# Designing a nanobody against a bacterial PilZ domain protein

The starting design is a 114-residue nanobody that sits against helices of a bacterial PilZ domain-containing protein, using all three of its binding loops, CDR1, CDR2 and CDR3.

Target sequence: MQVPSFIHHPTEVPVKMVVSENQFPLPCINEKSSTGVYIHTETRYIVNTCVEVEINVQTPAFFAKGYVCCSEPLKDGIGFETGVVFDCPDTAFAVRMIEQVCYIEQYRQQVSLTEGRELSIDLAAAEWITQHAANFPELNTI

Starting nanobody: QVQLVESGGGLVQAEGSLRLSCLVSGDISLILAWGWYRQAPGKQREFVARIIPLVLTQYADSVRGRFTISKDNSKKTLYLQMGSLQPEDTAVYYCRLLQGGFYWGQGTQVTVSS

Folding the sequences together gives this model.
Amino acid sequence: MQVPSFIHHPTEVPVKMVVSENQFPLPCINEKSSTGVYIHTETRYIVNTCVEVEINVQTPAFFAKGYVCCSEPLKDGIGFETGVVFDCPDTAFAVRMIEQVCYIEQYRQQVSLTEGRELSIDLAAAEWITQHAANFPELNTI
Amino acid sequence: QVQLVESGGGLVQAEGSLRLSCLVSGDISLILAWGWYRQAPGKQREFVARIIPLVLTQYADSVRGRFTISKDNSKKTLYLQMGSLQPEDTAVYYCRLLQGGFYWGQGTQVTVSS
């Protein structure tokens, strides 16, 4: 089943996106699945462009290849909201998991700023998962 | 650099049991998922079971009720307890981690005789 909602990449967590020369088809292990992420980009991307996304929320950095599905000007800001789709089940799963880490990092920063609590990433993960995991986009699994 | 080493494979009779282990070593950070996969001769590698810490455990339909995945964080070891084994379970079994990227073990052979 197509899942219509995308994960909004938190702007507090850096992301890089570059055009990839490797076009269709993306490698898949055993089944097709899709996950999408909205990323704020400085430039507009052409729909169906193959891209590689780099997220540095942990070491080593996370990399994933996907396709641009949309890229529209931000209403109140400079730049674009660019949607990237990941069709390979392993890539979609990995993206969903790394975006969860991005939200945990956003939470960790918010708690530091608003409450003065300096959480380790492990403690922030435990708190965030307890409070928010049910509301995060569901895993597209077997 | 993360390394995964599987052990515990071997030859077992149908309806038998086997426990696989996967020792994780190296530069470990936040592990997002722990998993077992298998590849039978002439077939593509397929999902068997995974743990997403603090969230859920999943199994392929073909092994649900017969296999149990577990982990011991202090020993940095992933386990697969396999019961009611059938000849169709014969495969090379691989452990896999998700930590920034996917890391695979070398695999361990499981052979189920009839």
């Amino acid at each position: 089943m197509q899942v219509p909602s995308f994960i909004h990449h938190p702007t507090e967590v850096p992301v890089k996106m570059v055009v990839s020369e490797n076009q269709f088809p993306l490698p898949c292990i055993n089944e097709k699945s899709s996950t999408g992420v909205y990323i704020h980009t400085e430039t507009r991307y052409i729909v169906n462009t193959c891209v590689e996304v780099e997220i540095n929320v942990q070491t080593p950095a996370f990399f994933a290849k996907g396709y641009v599905c949309c890229s529209e000007p931000l209403k109140d800001g400079i730049g674009f909201e660019t949607g990237v789709v990941f069709d390979c089940p392993d890539t979609a799963f990995a993206v969903r998991m790394i975006e969860q880490v991005c939200y945990i990092e956003q939470y960790r920063q918010q708690v530091s700023l608003t409450e003065g609590r300096e959480l380790s990433i492990d403690l922030a993960a435990a708190e965030w998962i307890t409070q928010h995991a049910a509301n995060f986009p569901e895993l597209n699994t077997i | 650099q993360v390394q995964l080493v599987e052990s515990g494979g071997g030859l077992v009779q149908a309806e038998g049991s086997l426990r696989l282990s996967c020792l994780v070593s190296g530069d470990i950070s936040l592990i997002l998922a722990w998993g077992w996969y298998r590849q039978a001769p002439g077939k593509q590698r397929e999902f068997v079971a995974r743990i997403i810490p603090l969230v859920l455990t999943q199994y392929a339909d073909s092994v649900r009720g017969r296999f149990t995945i577990s982990k011991d964080n202090s020993k940095k070891t992933l386990y697969l307890q396999m019961g009611s084994l059938q000849p169709e379970d014969t495969a090379v079994y691989y452990c896999r981690l998700l930590q920034g990227g996917f890391y695979w073990g070398q695999g361990t052979q499981v052979t189920v005789s009839s």

Residues are numbered sequentially along each chain, not by an antibody scheme. The nanobody's L32, A33, R50, I52, L98 and F102 gather around a largely hydrophobic helical face made of target F93, A94, M97, I98 and V101. At one end, the nanobody's R96 forms a salt bridge with target D90. Its L54 reaches target A126 and I129, and the backbone of its G100 hydrogen-bonds to Q58 in a target loop.

All structures here, and all verdicts on whether an edit helps, hurts or makes no difference, come from computation rather than measurement. Each candidate is made by editing the best design so far, called the incumbent, and is compared with it.

## 1. F102L

F102, in CDR3, rests against target D90 and A94. What happens when its aromatic ring becomes the smaller, branched side chain of leucine?

Result: Predicted binding is reduced, and the starting design remains the incumbent. The candidate has no reliable pose, so its contacts cannot be read. Leucine may lack the reach or shape to cover this end of the helix.

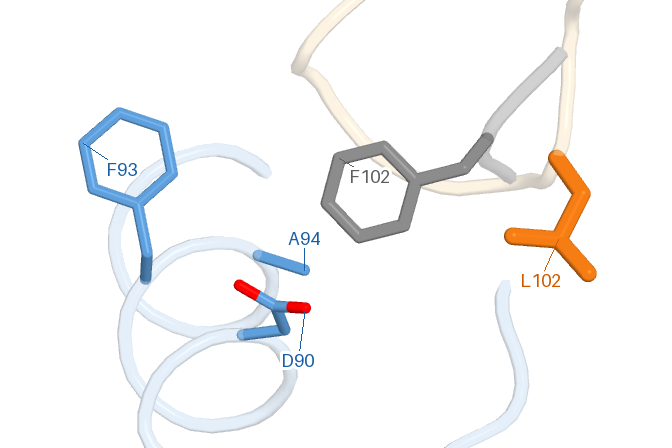
F102L beside target D90, F93 and A94, with the old side chain gray, the new one orange and target residues blue, as in all the close-ups. Throughout, dashed lines are the polar contacts of just the one model drawn; the text follows the consensus of the predictions, so the two can differ.

## 2. F102M

Can methionine, which is hydrophobic but unbranched and flexible, stand in for the same ring against target D90 and A94?

Result: Predicted binding is essentially unchanged, and the edit is not kept. M102 still touches target A94 but leaves D90, and the nanobody's L98 loses contact with target F93. An aromatic ring seems dispensable here, perhaps because methionine can extend and bend in ways leucine cannot.

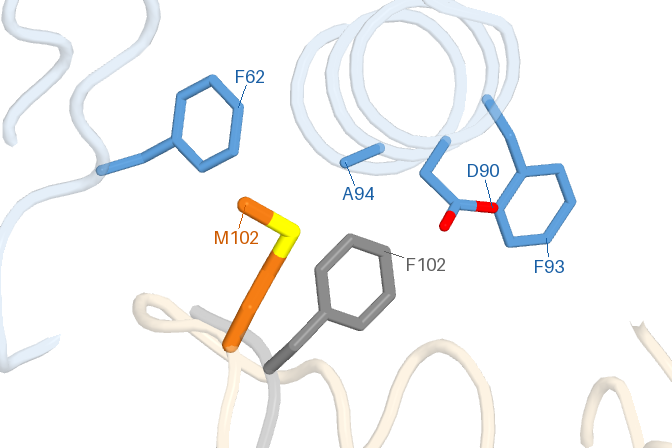
F102M with target F62, D90, F93 and A94.

## 3. A33P, I52K and G100S

A33 in CDR1 touches target F93, I52 in CDR2 lies against target F93 and L139, and G100 in CDR3 bonds through its backbone to target Q58. How does the design respond to a rigid proline, a charged lysine and a small polar serine in these places?

Result: The calculation rates the candidate about level with the incumbent, which stays. No dependable pose emerges, so contacts cannot explain the tie, and it is weak evidence that any one edit is harmless.

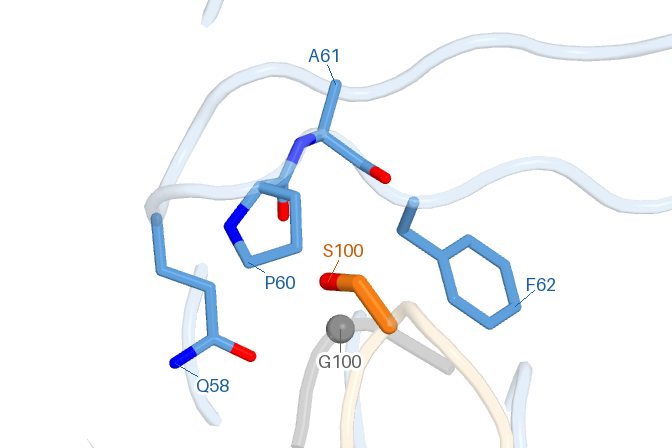
G100S near target Q58, P60, A61 and F62, with the candidate laid onto the earlier design's pose.

## 4. P53L

P53, in CDR2, only grazes target I129. What does leucine do here, with its longer side chain and less constrained backbone?

Result: The edit is expected to enhance affinity greatly, and the candidate becomes the incumbent. L53 nestles among target M97, Q100, I129 and F136, and the pose shifts. The nanobody's L30 now meets target Q58, its L32 meets F62, and its R50 hydrogen-bonds to the backbone of L139. In exchange, its L32, I52 and L54 let go of target V101, F93 and I129, respectively.

Leucine probably fills a mostly hydrophobic pocket that proline leaves open. Removing proline may also help the loop settle.

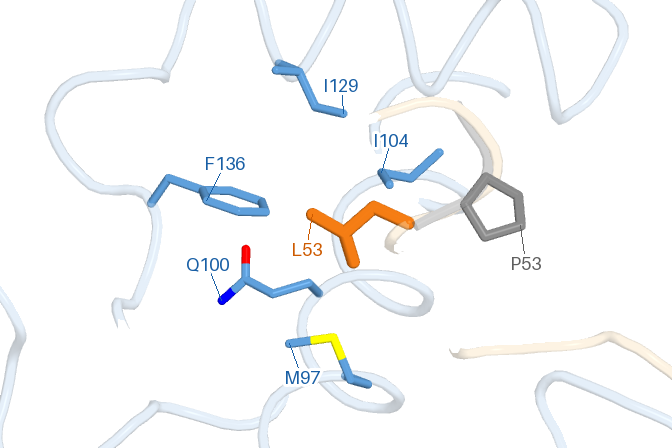
P53L among target M97, Q100, I104, I129 and F136, with the old nanobody laid onto the new pose.

## 5. L30F, I52L and F102W

L30 in CDR1 contacts target Q58 and V101, I52 now rests on target M97, and F102 lies against target D90 and F93. What follows from two larger aromatic side chains and a reshaped aliphatic one?

Result: By the model, the candidate is about as likely to bind as the incumbent, and it is set aside. F30 adds target I121, L52 adds target F93, and W102 hydrogen-bonds to the backbone of target D90. Meanwhile, the nanobody's L54 loses target I121 and A125. The gains and losses may cancel, a reminder that new contacts need not add up to a better design.

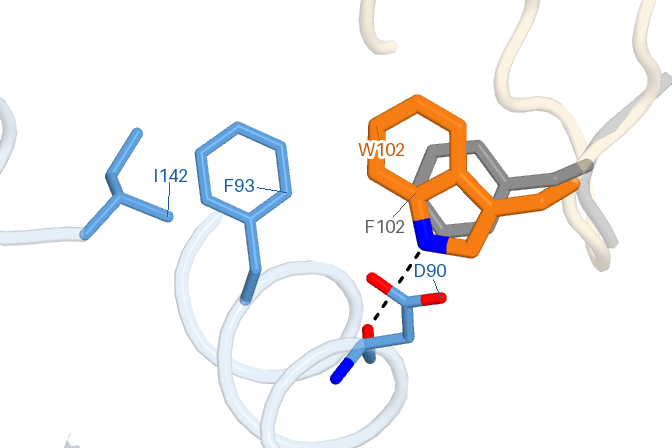
F102W with target D90, F93 and I142.

## 6. R50L, I52W and L98K

R50 in CDR2 lies on target F93 and hydrogen-bonds to the backbone of L139. I52 touches target M97, while L98 in CDR3 covers target F93 and A94. How does this cluster take the removal of one charge, the addition of another and a bulky tryptophan?

Result: The calculation strongly disfavors the candidate, and no trustworthy pose is found. The incumbent stands. Lysine may be costly to bury against the hydrophobic helix, and tryptophan may crowd it, but the edits cannot be judged separately.

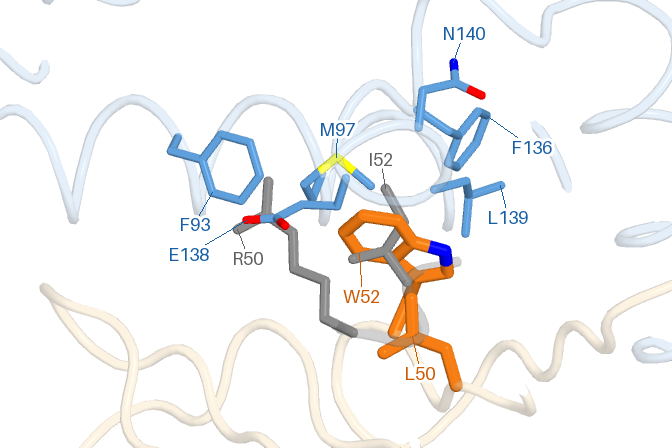
I52W and R50L near target F93, M97, F136, E138, L139 and N140.

## 7. L53Y, V55F and R96W

L53 occupies the pocket at target M97, Q100, I129 and F136. V55, also in CDR2, touches target D122, A125 and A126, and R96 in CDR3 pairs with target D90. What if all three become aromatic?

Result: The candidate is less likely to bind, by the model, and is dropped. Y53 hydrogen-bonds to target Q100 and lies against V101 and I104, away from leucine's hydrophobic partners. F55 makes no lasting contact, and W96 trades the salt bridge for target F93 and I142. The nanobody's S29 gains a hydrogen bond to the backbone of target T59, but its R50 loses the one to L139. Poorer pocket filling and the missing charge pair could each contribute.

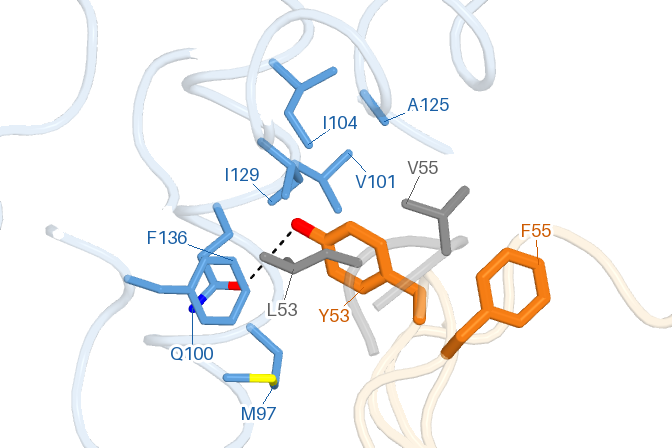
L53Y and V55F with target M97, Q100, V101, I104, A125, I129 and F136.

## 8. G100S

In the incumbent's pose, G100 just brushes target F62. Does serine's small hydroxyl side chain matter when introduced alone?

Result: Predicted binding stays about the same, so glycine remains. S100 only skims target Q58, A61 and F62, while the nanobody's L32 exchanges target M97 for V101. There seems to be room for serine but little for it to hold.

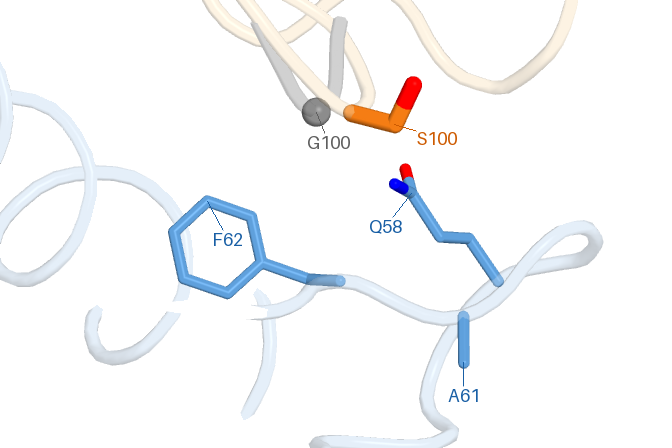
G100S near target Q58, A61 and F62.

## 9. Q99A

Q99, in CDR3, has no consistent contact with the target. What comes of trimming it to alanine?

Result: The calculation favors the edit, and the new incumbent carries P53L and Q99A. A99 touches target P60, and its backbone hydrogen-bonds to target Q58. CDR1 also engages this loop, with the nanobody's D27 resting on target T59 and its S29 hydrogen-bonding to that residue's backbone. The nanobody's L30 loses target Q58, and its L32 loses F62 and M97.

Removing the long polar side chain plausibly lets the backbones approach. A residue can matter even when it makes no contact itself.

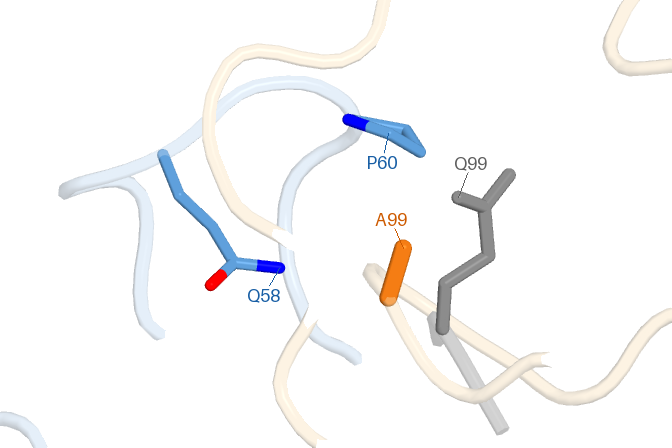
Q99A with target Q58 and P60.

## 10. G100S

With alanine as its neighbor, G100 lightly touches target Q58 and the stretch from P60 to F63. How does serine fare in this setting?

Result: This time the edit is expected to reduce affinity, and it is not kept. S100 hydrogen-bonds to the backbone of target A61, and the nanobody's L30 regains target Q58. However, its A99, D27 and I52 lose target P60, T59 and F93, respectively. The closer fit after Q99A may leave less room for a side chain, which would explain why the same edit is neutral in candidate 8.

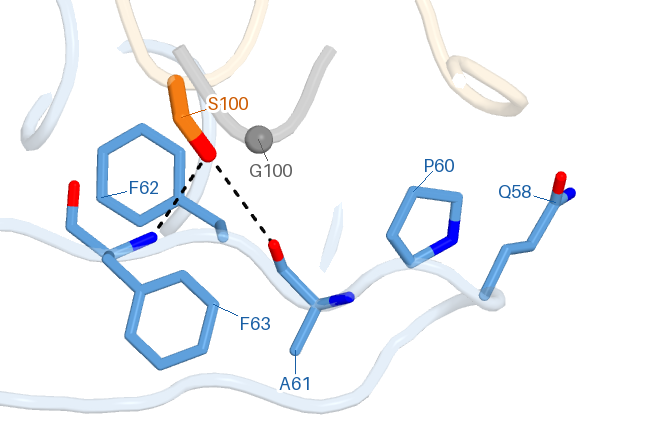
G100S with target Q58, P60, A61, F62 and F63.

## 11. D27Q, V55L and L98D

D27 rests on target T59, V55 on target D122 and A125, and L98 on target F93, A94 and M97. What is the effect of neutralizing the first, enlarging the second and making the third acidic?

Result: Predicted binding is sharply reduced, with no reliable pose, and the incumbent stays. L98D is a natural suspect, since it puts a charge on a hydrophobic face not far from the target's own acidic D90. Candidate 6 also charges this position, but neither isolates that edit.

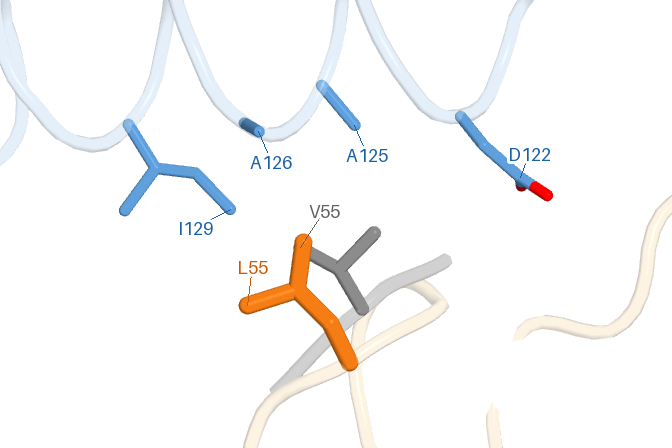
V55L near target D122, A125, A126 and I129.

## 12. S29T

S29, in CDR1, hydrogen-bonds to the backbone of target T59, partly through its own backbone. Threonine keeps the hydroxyl and adds a methyl group, so how does it compare?

Result: The calculation has no clear preference, and serine stays. T29 preserves the hydrogen bonding and also presses against target T59, while the nanobody's L32 loses target Q58 and its A99 loses P60. The shared hydroxyl seems to matter more than the extra methyl.

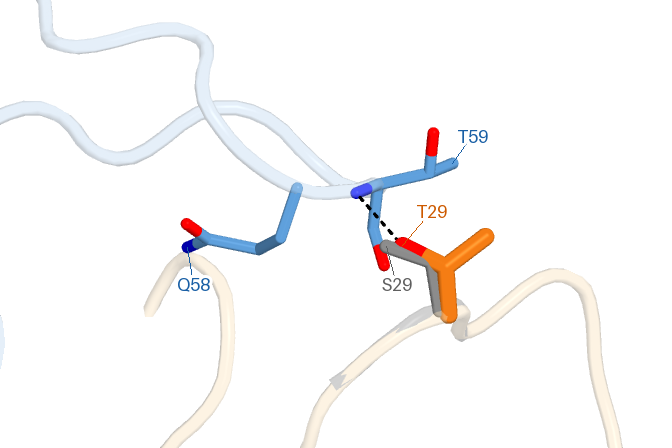
S29T with target Q58 and T59.

## 13. I28H

I28, in CDR1, makes only glancing contact with target T59 and P60. What happens when a polar histidine ring takes its place?

Result: The candidate is far less likely to bind, by the model, and is discarded. H28 merely brushes target P60, and the nanobody's D27 and S29 both lose their hold on target T59. Its L30 gains target Q58 and its L32 gains F62 and M97, apparently without compensating. The old residue's own contacts do not explain so large a drop, but isoleucine may support the shape of CDR1.

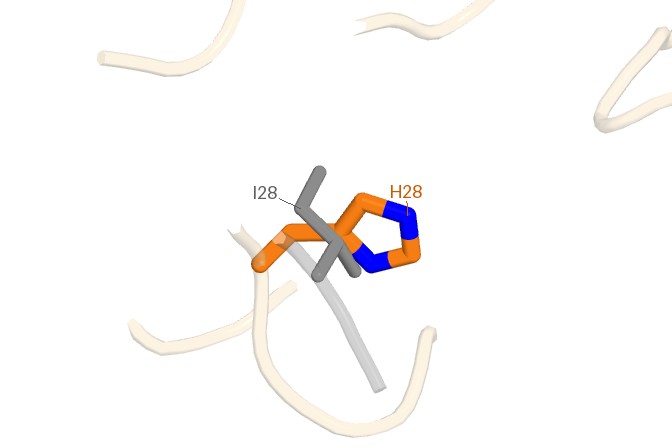
I28H with the old nanobody laid onto the new pose, where no target residue is close enough to be drawn.

## 14. S29G

S29 uses both its side chain and its backbone to hold target T59. What does glycine, which offers only backbone, do here?

Result: The edit is disfavored by the calculation, leaving the incumbent in place. G29 only grazes target T59 and P60. The nanobody's D27 loses target T59, and its L32 and A99 lose target Q58, although its L30 picks that residue up. Serine and threonine both maintain the hydrogen bonding, so glycine's missing hydroxyl or greater flexibility probably loosens the loop.

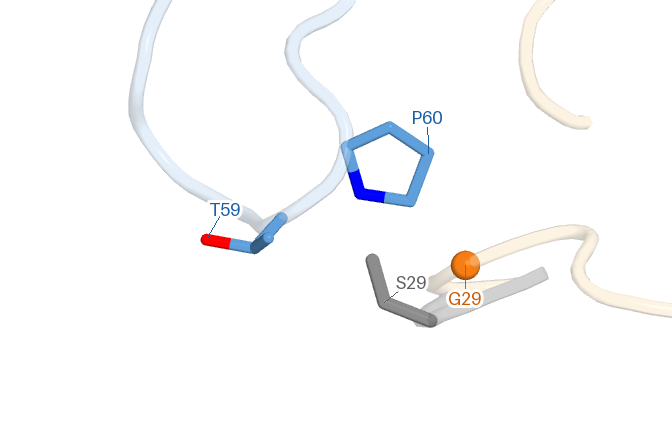
S29G near target T59 and P60, with the old nanobody laid onto the new pose.

## 15. L32F

L32, in CDR1, sits against target Q58, I98 and V101. How does a broad, rigid phenylalanine ring suit this spot?

Result: Predicted binding is reduced, so leucine stays. F32 has the same partners, and the nanobody's L30 gains target Q58, but its A99 loses both the hydrogen bond to Q58 and the contact with P60. The ring may push the target loop away from CDR3 without adding useful contact of its own.

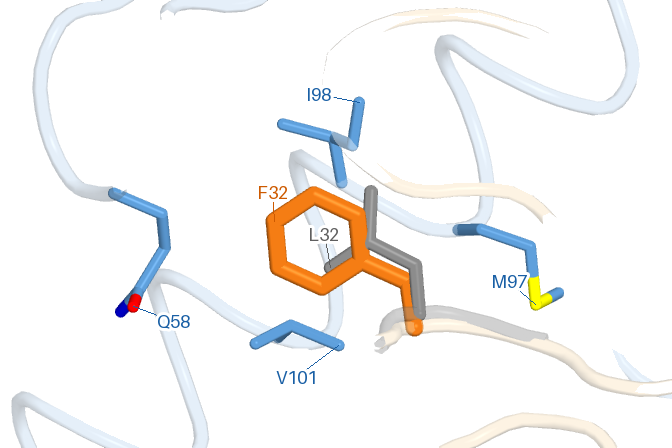
L32F with target Q58, M97, I98 and V101.

## 16. L32M, R50G and L54F

L32 contacts target Q58, I98 and V101. R50 lies on target F93 and now hydrogen-bonds to the backbone of T141, while L54 in CDR2 touches target I121 and A125. What follows from a flexible methionine, the removal of arginine's side chain and a new ring?

Result: Together the edits are expected to enhance affinity, and the candidate becomes the incumbent. M32 keeps leucine's partners and adds target M97, and F54 extends to target V101 and D122. G50 scarcely touches target L139, but the nanobody's framework now reaches it, with Y37 hydrogen-bonding to its backbone and F47 resting against it. The nanobody's L30 gains target Q58, while its I52 loses F93 and its A99 loses P60.

Removing arginine may clear room for the target's tail, and methionine may adapt where phenylalanine is too rigid. No edit can be credited alone.

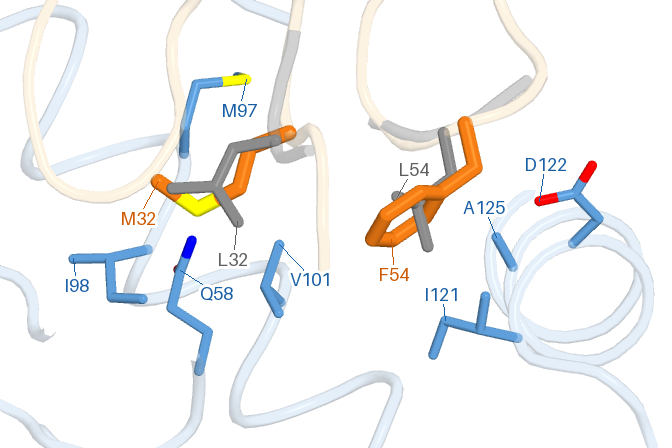
L32M and L54F with target Q58, M97, I98, V101, I121, D122 and A125.

## What this target wants from a binder

The best design overall carries L32M, R50G, P53L, L54F and Q99A. It is far more likely to bind than the starting design, by the model, and its interface is predicted with confidence.

Final nanobody: QVQLVESGGGLVQAEGSLRLSCLVSGDISLIMAWGWYRQAPGKQREFVAGIILFVLTQYADSVRGRFTISKDNSKKTLYLQMGSLQPEDTAVYYCRLLAGGFYWGQGTQVTVSS

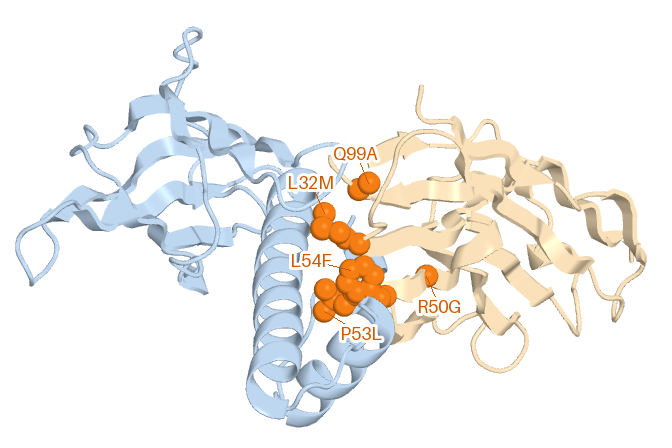
The whole final complex, with the target pale blue, the nanobody pale orange and the side chains that differ from the start shown as orange spheres.

The predictions favor well-fitted hydrophobic side chains along the target helix from F93 to V101, supplied by the nanobody's M32, A33, I52, L98 and F102. The clearest preference is for leucine at nanobody position 53, in the pocket formed by target M97, Q100, I129 and F136. Beside it, the nanobody's F54, V55 and L56 cover the helix from target I121 to I129.

At the target's Q58 to P60 loop, the predictions favor small residues and backbone hydrogen bonds: serine or threonine at nanobody position 29, alanine at 99 and glycine at 100, with I28 retained. Polar contacts line the edges. The nanobody's R96 pairs with target D90 and its framework K71 with target D122, while its Y37 and its own Q58 hydrogen-bond to the backbone of the target's tail, next to the space left by G50.

As single edits, the predictions disfavor I28H, S29G, L32F, F102L and, once A99 is present, G100S. With less certainty, because those edits come in groups, they also argue against a charge at nanobody position 98 and against aromatic residues at 53, 55 and 96 together.